# Substitutions in a nanobody against 6-carboxy-5,6,7,8-tetrahydropterin synthase

The target, bacterial 6-carboxy-5,6,7,8-tetrahydropterin synthase: MYVRGEKMKVKIGKEFVWQMSHRLPFHKGLCSNIHGHTYKLRVSIVGEPDENGFLIDFYELMSAVQPIIDQLDHSFVVDSNDTEVIEFLRKNNFRYVIIPSTTTSENLAFWIANQIVEKFQKYPNLEKLIVRFYETFDSFAEVELPLR

The starting nanobody: QVQLQESGGGLVQAGGSLRLSCAASGRTFSLMLMGWYRQAPGKEREFVATINIDGDTNYADSVKGRFTISRDNAKNTVYLQMNSLKPEDTAVYYCAASPFFLSDDEEPRESWFAYWGQGTQVTVSS

Folding the sequences together gives this model.
């Protein structure tokens, strides 16, 4: 798509919601306890529309992201160094996911962005992936990754 | 972050053997499900073998009795010993790792693997 011979850049996005538990064992406050959130993730892509006016189909956006959300849903996200919680989760056959970092919003946003970025690199008209990770309705961390 | 690098591929005659290795970076190797997948030209990538953190293994029917997956947590390395190779085993072999631990009644899926190597070519001549 273009206006007066110039191509326009457009952003599209989709939001995903799930429940997940964690703890921050080094935290001086209440977040050191095991607790959960209803997390929200906004995944946005930026680029130049194709000749039909699309960046990509929203179904393709959803299909790239939904599988990792399904795996995180109702899981415990745990730092690989939190060996006591890992042992508890394993002994009780609970769902969990190992992260090589603390489970702060910043680290989770970064981790998720890296899990999905390759799924968007195959589209030559896409330039940027933006992942906004909410642990509450009004608090978020955001990561931007280049696709080109 | 976890990076995986395969080695040990090559050209081998039917009936021969190869041992593939996959070196993993980072401290999470011993905490992850490890696996091998393969993709022949023009075909979908297919499951070959997995080994969990307890050492329990699972194999595709087409490789049972011929292939053995193993891991060495001290070296952050997973292996695929391939014996009695057939031309049908010709493919690019990919090492993969999963940070997810879903319930025992859920079968591993390709989508569970968050980390993938670049692949190593195995060619079996008749």
């Amino acid at each position: 798509m273009y206006v007066r011979g110039e191509k326009m850049k457009v952003k599209i996005g989709k939001e995903f919601v799930w429940q997940m538990s964690h703890r921050l064992p080094f935290h001086k406050g209440l977040c050191s306890n095991i607790h959960g959130h209803t997390y929200k993730l906004r995944v946005s892509i930026v680029g130049e529309p194709d000749e039909n006016g699309f960046l990509i189909d929203f179904y393709e956006l959803m299909s790239a992201v939904q599988p990792i959300i399904d795996q995180l849903d109702h899981s415990f996200v745990v730092d690989s160094n939190d060996t006591e919680v890992i042992e508890f989760l394993r002994k009780n056959n609970f769902r969990y996911v190992i992260i090589p970092s603390t489970t702060t919003s910043e680290n989770l946003a970064f981790w998720i962005a890296n899990q999905i970025v390759e799924k968007f690199q195959k589209y030559p008209n896409l330039e940027k992936l933006i992942v906004r990770f909410y642990e509450t309705f009004d608090s978020f961390a955001e990561v931007e990754l280049p696709l080109r | 972050q976890v990076q995986l690098q395969e080695s040990g591929g090559g050209l081998v005659q039917a009936g021969g053997s190869l041992r593939l290795s996959c070196a993993a970076s980072g401290r999470t190797f011993s905490l992850m499900l490890m696996g091998w997948y393969r993709q022949a030209p023009g075909k979908e990538r297919e499951f070959v073998a997995t080994i969990n953190i307890d050492g329990d293994t699972n194999y595709a029917d087409s490789v049972k009795g011929r292939f053995t997956i193993s891991r060495d947590n001290a070296k952050n390395t997973v292996y695929l010993q391939m014996n009695s190779l057939k031309p049908e085993d010709t493919a690019v072999y990919y090492c993969a790792a999963s940070p997810f631990f879903l319930s025992d009644d859920e079968e591993p899926r390709e989508s569970w693997f968050a980390y993938w190597g670049q692949g190593t070519q195995v060619t079996v001549s008749s």

Numbering is sequential along each chain, without an antibody scheme. The site centers on the target strand Y96–I98 and nearby helices and loops. The binder's CDR3 forms backbone hydrogen bonds with that strand, while CDR1 reaches target S80 and CDR2 meets target R90.

All structures and effects on binding are computed, not measured. Each variant is made from, and compared with, the incumbent, the best design so far.

## 1. I53V+P99T+F100L

Is I53V+P99T+F100L bad news for binding?

Prediction: Yes, modelled binding suffers badly. In the incumbent, CDR2's I53 rests on target R90. In CDR3, P99 lies against target V97 and I98, and F100 against target Q71, L72 and V97. The variant has no reliable bound structure, and this result alone cannot apportion blame.

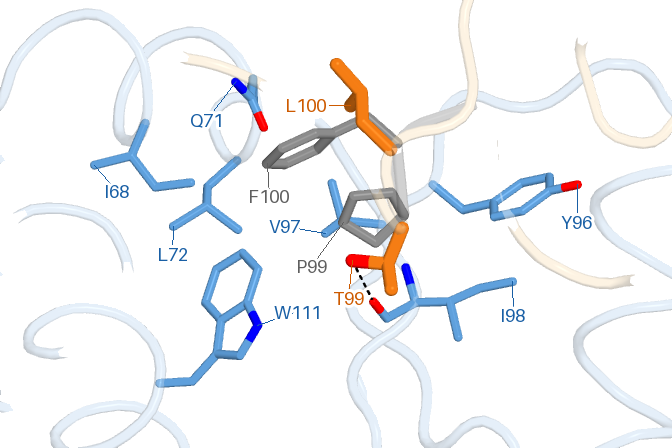
F100L and P99T near target Q71, V97 and I98, with old side chains gray, new ones orange and target residues blue. These views use one predicted model apiece and draw its polar contacts as dashes; a bond that most other predictions lack is treated as absent in the text.

## 2. F100L

Does binding get worse or better with F100L alone?

Prediction: Much worse, most likely. The binder again cannot be placed with confidence, so this substitution could suffice to explain variant 1. Leucine is hydrophobic too, which suggests that the surface around target Q71 and V97 needs the broad, flat ring.

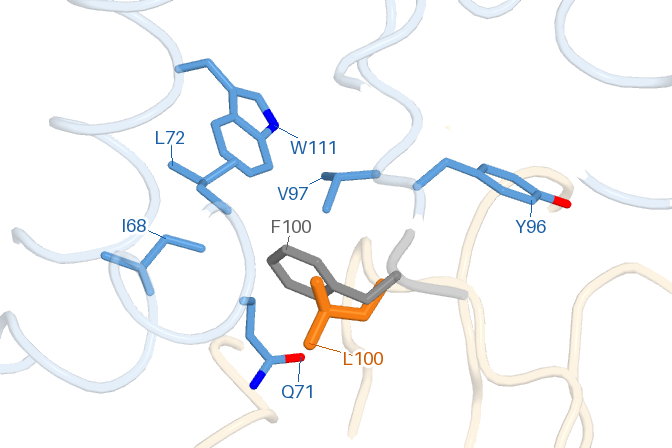
F100L beside target Q71, L72 and V97.

## 3. R27Q+W112S

Does binding rise after R27Q+W112S?

Prediction: No, it is expected to fall. CDR1's R27 forms a salt bridge with target D79 and hydrogen bonds to target S80 and N81, while CDR3's W112 grazes target Q71. Losing the charge may be the cost, but no dependable complex emerges and neither substitution is tested alone.

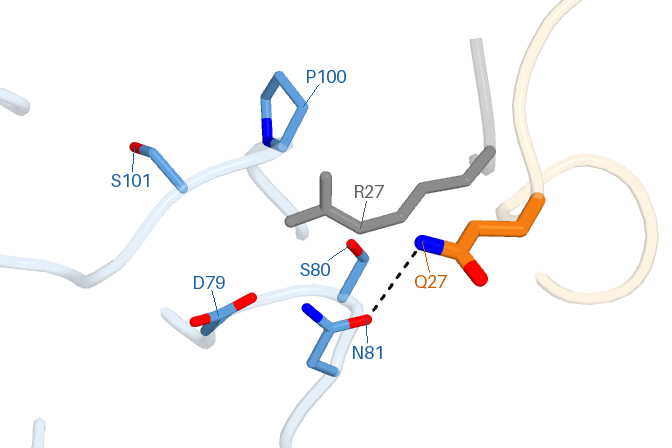
R27Q beside target D79, S80 and N81.

## 4. L31M+F100W

L31M+F100W: keep or toss, binding-wise?

Prediction: Toss; computed binding worsens sharply. CDR1's L31 nestles against target S80, I86 and I98. Methionine is more flexible, and tryptophan may be too bulky for the space binder F100 fills, but the variant's placement is too uncertain to tell.

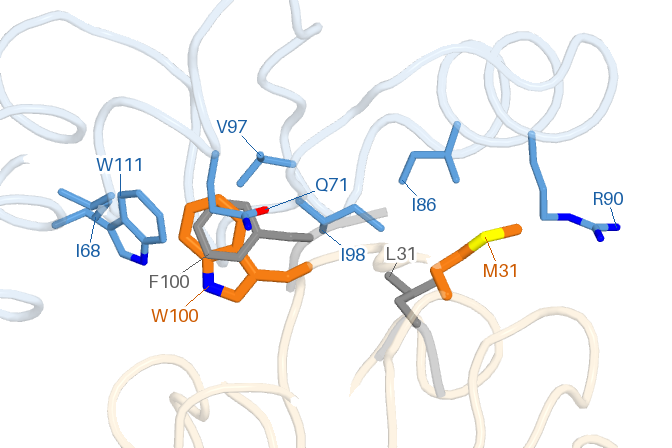
F100W and L31M among target Q71, I86, V97 and I98.

## 5. L102D

Would you keep the L102D variant or drop it?

Prediction: Keep it; predicted binding improves. CDR3's L102 only brushes target Q71 and R95, whereas aspartate forms a salt bridge with R95. Binder F101 also gains contact with target F94. A complementary charge apparently serves better than a little-used hydrophobic group, and this variant becomes the incumbent.

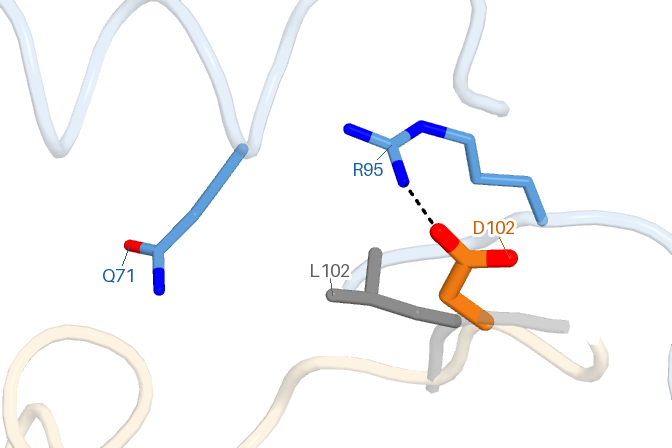
L102D beside target Q71 and R95.

## 6. P99L+F100Y+D102F

Does P99L+F100Y+D102F make this a better binder?

Prediction: No, a far worse one in the model. It alters two binder residues lying on target V97 and removes the charge that pairs with target R95. No trustworthy complex results, and any of the three could contribute.

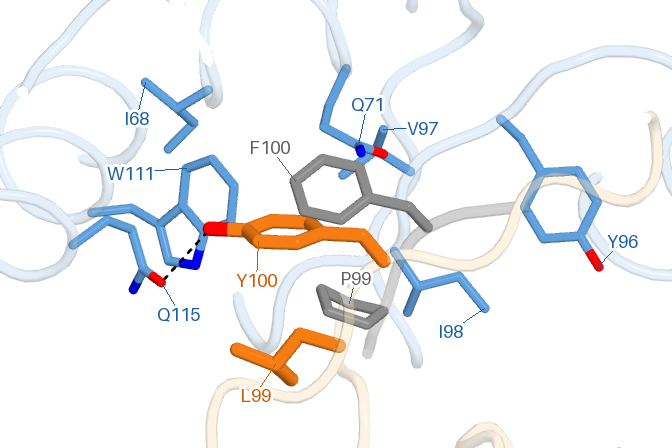
F100Y and P99L near target Q71, V97 and I98.

## 7. F101I

Frankly, is F101I bad news for binding?

Prediction: Yes, binding is expected to suffer greatly. CDR3's F101 covers target N93, F94 and Y96 and shares a backbone hydrogen bond with Y96. Smaller, branched isoleucine probably cannot span that patch, though there is no reliable structure to check.

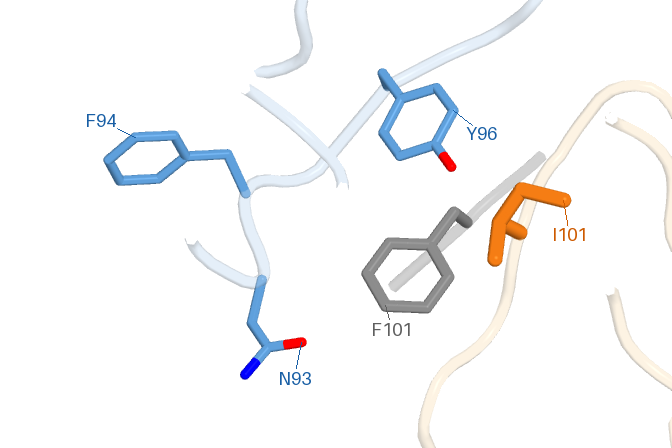
F101I beside target N93, F94 and Y96.

## 8. S103F

Can you tell whether binding gets worse or better with S103F?

Prediction: Far worse, most likely. CDR3's small S103 sits against target N93. The variant finds no convincing placement, perhaps because a large ring crowds that target loop.

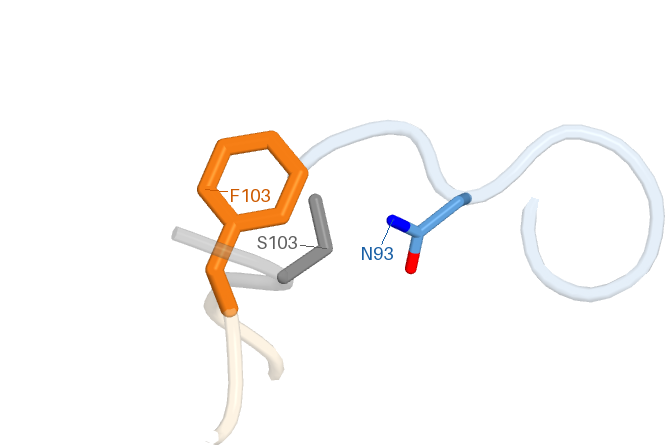
S103F beside target N93.

## 9. S103P+W112D

Can you determine whether binding rises after S103P+W112D?

Prediction: Yes, computed binding rises. In CDR3, P103 keeps serine's contact with target N93 and adds F94 and R95, while D112 hydrogen-bonds to target Q71, which tryptophan only leaned on. Compact proline may steady the loop, and aspartate may better suit the glutamine's amide. Their shares are unknown, and both enter the incumbent.

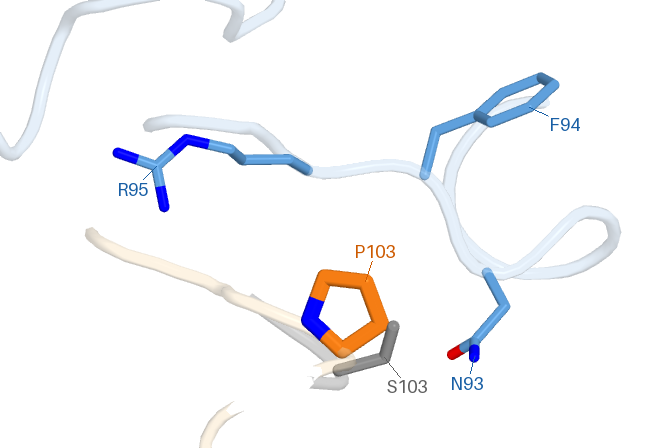
S103P beside target N93, F94 and R95.

## 10. P99T+F101Y+A114F

P99T+F101Y+A114F: keep or toss?

Prediction: Keep; modelled binding improves. Binder T99 retains the backbone pairing with target I98 and adds a hydrogen bond to that residue's backbone. Binder Y101 preserves the ring contacts and gains a hydrogen bond to target N93. Where CDR3's A114 hardly reached target Q115, F114 settles against target I68, Q71, V97 and W111.

Other contacts shift: binder F100, for example, trades target W111 for R95. All three substitutions carry forward, with none credited alone. Threonine at 99, also present in variant 1, is evidently acceptable in this setting.

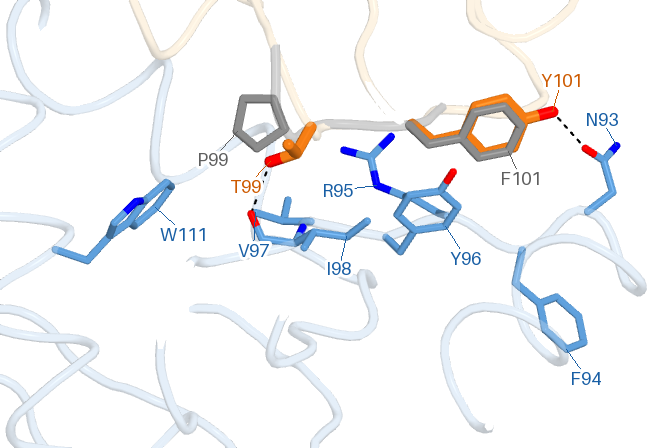
F101Y and P99T along target N93, F94, Y96 and I98.

## 11. F100Y+D112Y+F114I

Would you keep F100Y+D112Y+F114I or drop it?

Prediction: Drop it; predicted binding suffers. Binder Y100 holds its contacts and adds a hydrogen bond to target R95, and binder Y112 bonds to target Q71 through the backbone instead. Binder I114 touches target W111 and Q115 but gives up I68, Q71 and V97. That lost packing may outweigh the new bond, though the substitutions are not separated.

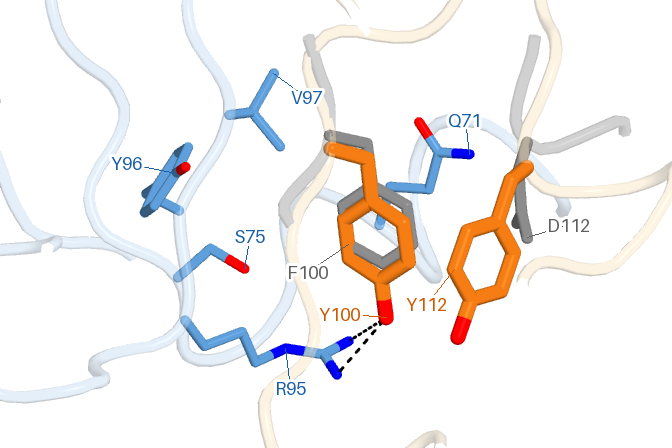
F100Y and D112Y near target Q71, R95 and V97.

## 12. T99Y

Does T99Y make this nanobody a better binder?

Prediction: No, it is computed to be much worse. Tyrosine still touches target I98, but both hydrogen bonds to it vanish, as does the one from binder D112 to target Q71. The large ring plausibly pushes CDR3 out of line with the strand.

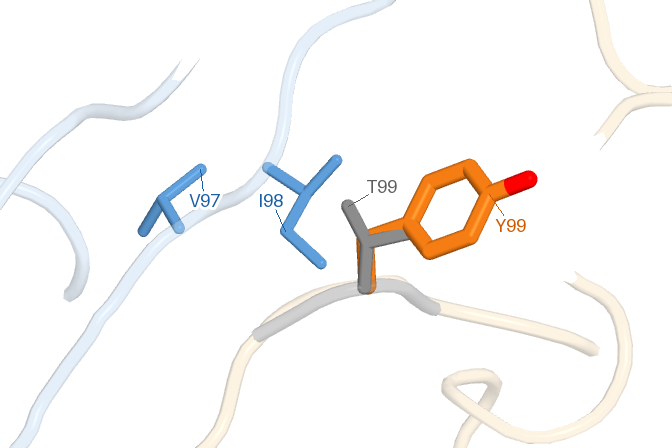
T99Y beside target V97 and I98.

## 13. F100I

Is F100I bad news for binding?

Prediction: Yes, modelled binding drops steeply. Binder F100 spans target Q71, R95 and V97, whereas isoleucine reaches only Q71. Together with F100L, this suggests that hydrophobicity cannot replace the ring's shape and reach.

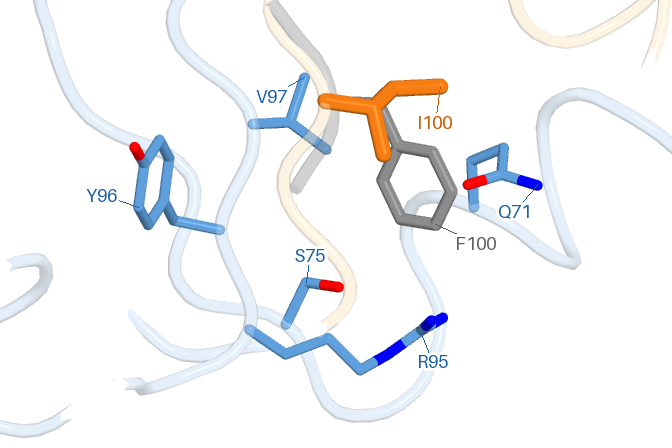
F100I beside target Q71, R95 and V97.

## 14. S111D+Y115F

Does binding get worse or better with S111D+Y115F?

Prediction: Much worse, most likely. Like serine, CDR3's D111 touches target P67 and makes a backbone hydrogen bond to target Q71. Binder F115, lacking tyrosine's hydroxyl, loses the hydrogen bond to target W111 and merely skims target Q115. Binder T28, L31 and D112 also lose contacts, suggesting a wider loosening.

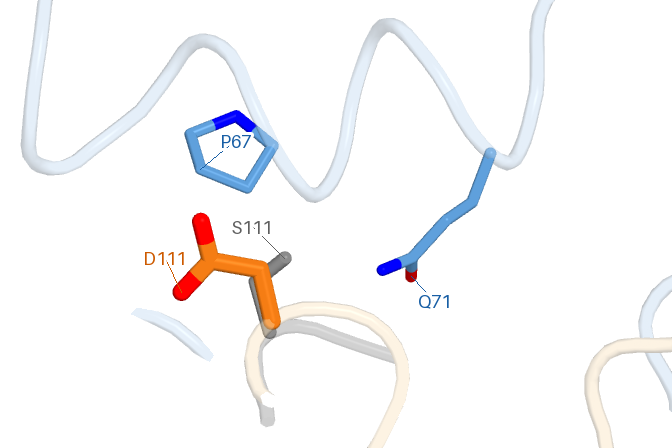
S111D beside target P67 and Q71.

## 15. S111D

Does binding rise after S111D alone?

Prediction: No, predicted binding stays about flat, and the incumbent stands. Aspartate keeps serine's contacts and adds a salt bridge with target K119; the contacts do not explain why this brings no gain. By inference, the loss in variant 14 comes from Y115F, alone or in combination.

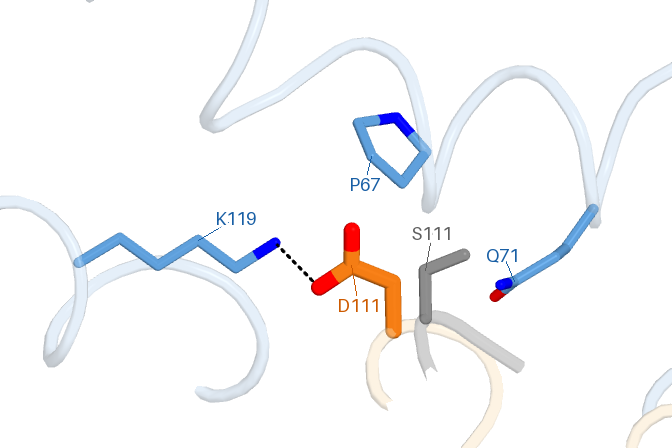
S111D beside target P67, Q71 and K119.

## The resulting design

The best design is variant 10, which carries P99T+F101Y+L102D+S103P+W112D+A114F. It is predicted to bind far better than the start, with a confidently modelled interface.

Its sequence: QVQLQESGGGLVQAGGSLRLSCAASGRTFSLMLMGWYRQAPGKEREFVATINIDGDTNYADSVKGRFTISRDNAKNTVYLQMNSLKPEDTAVYYCAASTFYDPDDEEPRESDFFYWGQGTQVTVSS

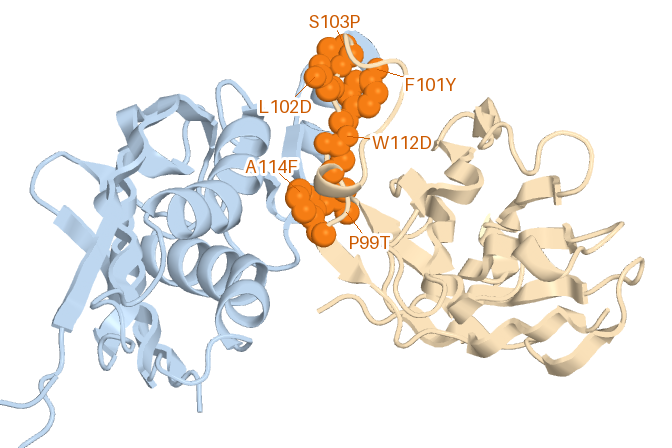
The final complex, with the target pale blue, the binder pale orange and the side chains that differ from the start as orange spheres.

## What this target wants

The predictions favor a CDR3 whose backbone pairs with target Y96 and I98, using a compact residue such as threonine at binder position 99, phenylalanine at 100 and an aromatic ring at 101. They also favor an acid at 102, facing target R95, and tyrosine at 115, hydrogen-bonded to target W111.

Three more binder residues are supported only in combinations: P103 against target N93–R95, D112 at target Q71, and F114 over target I68, V97 and W111. CDR1's T28 and L31 supply further packing.

The predictions argue against aliphatic replacements for the binder's rings at 100 and 101, bulky rings at 99 or 103, and probably removal of the hydroxyl at 115.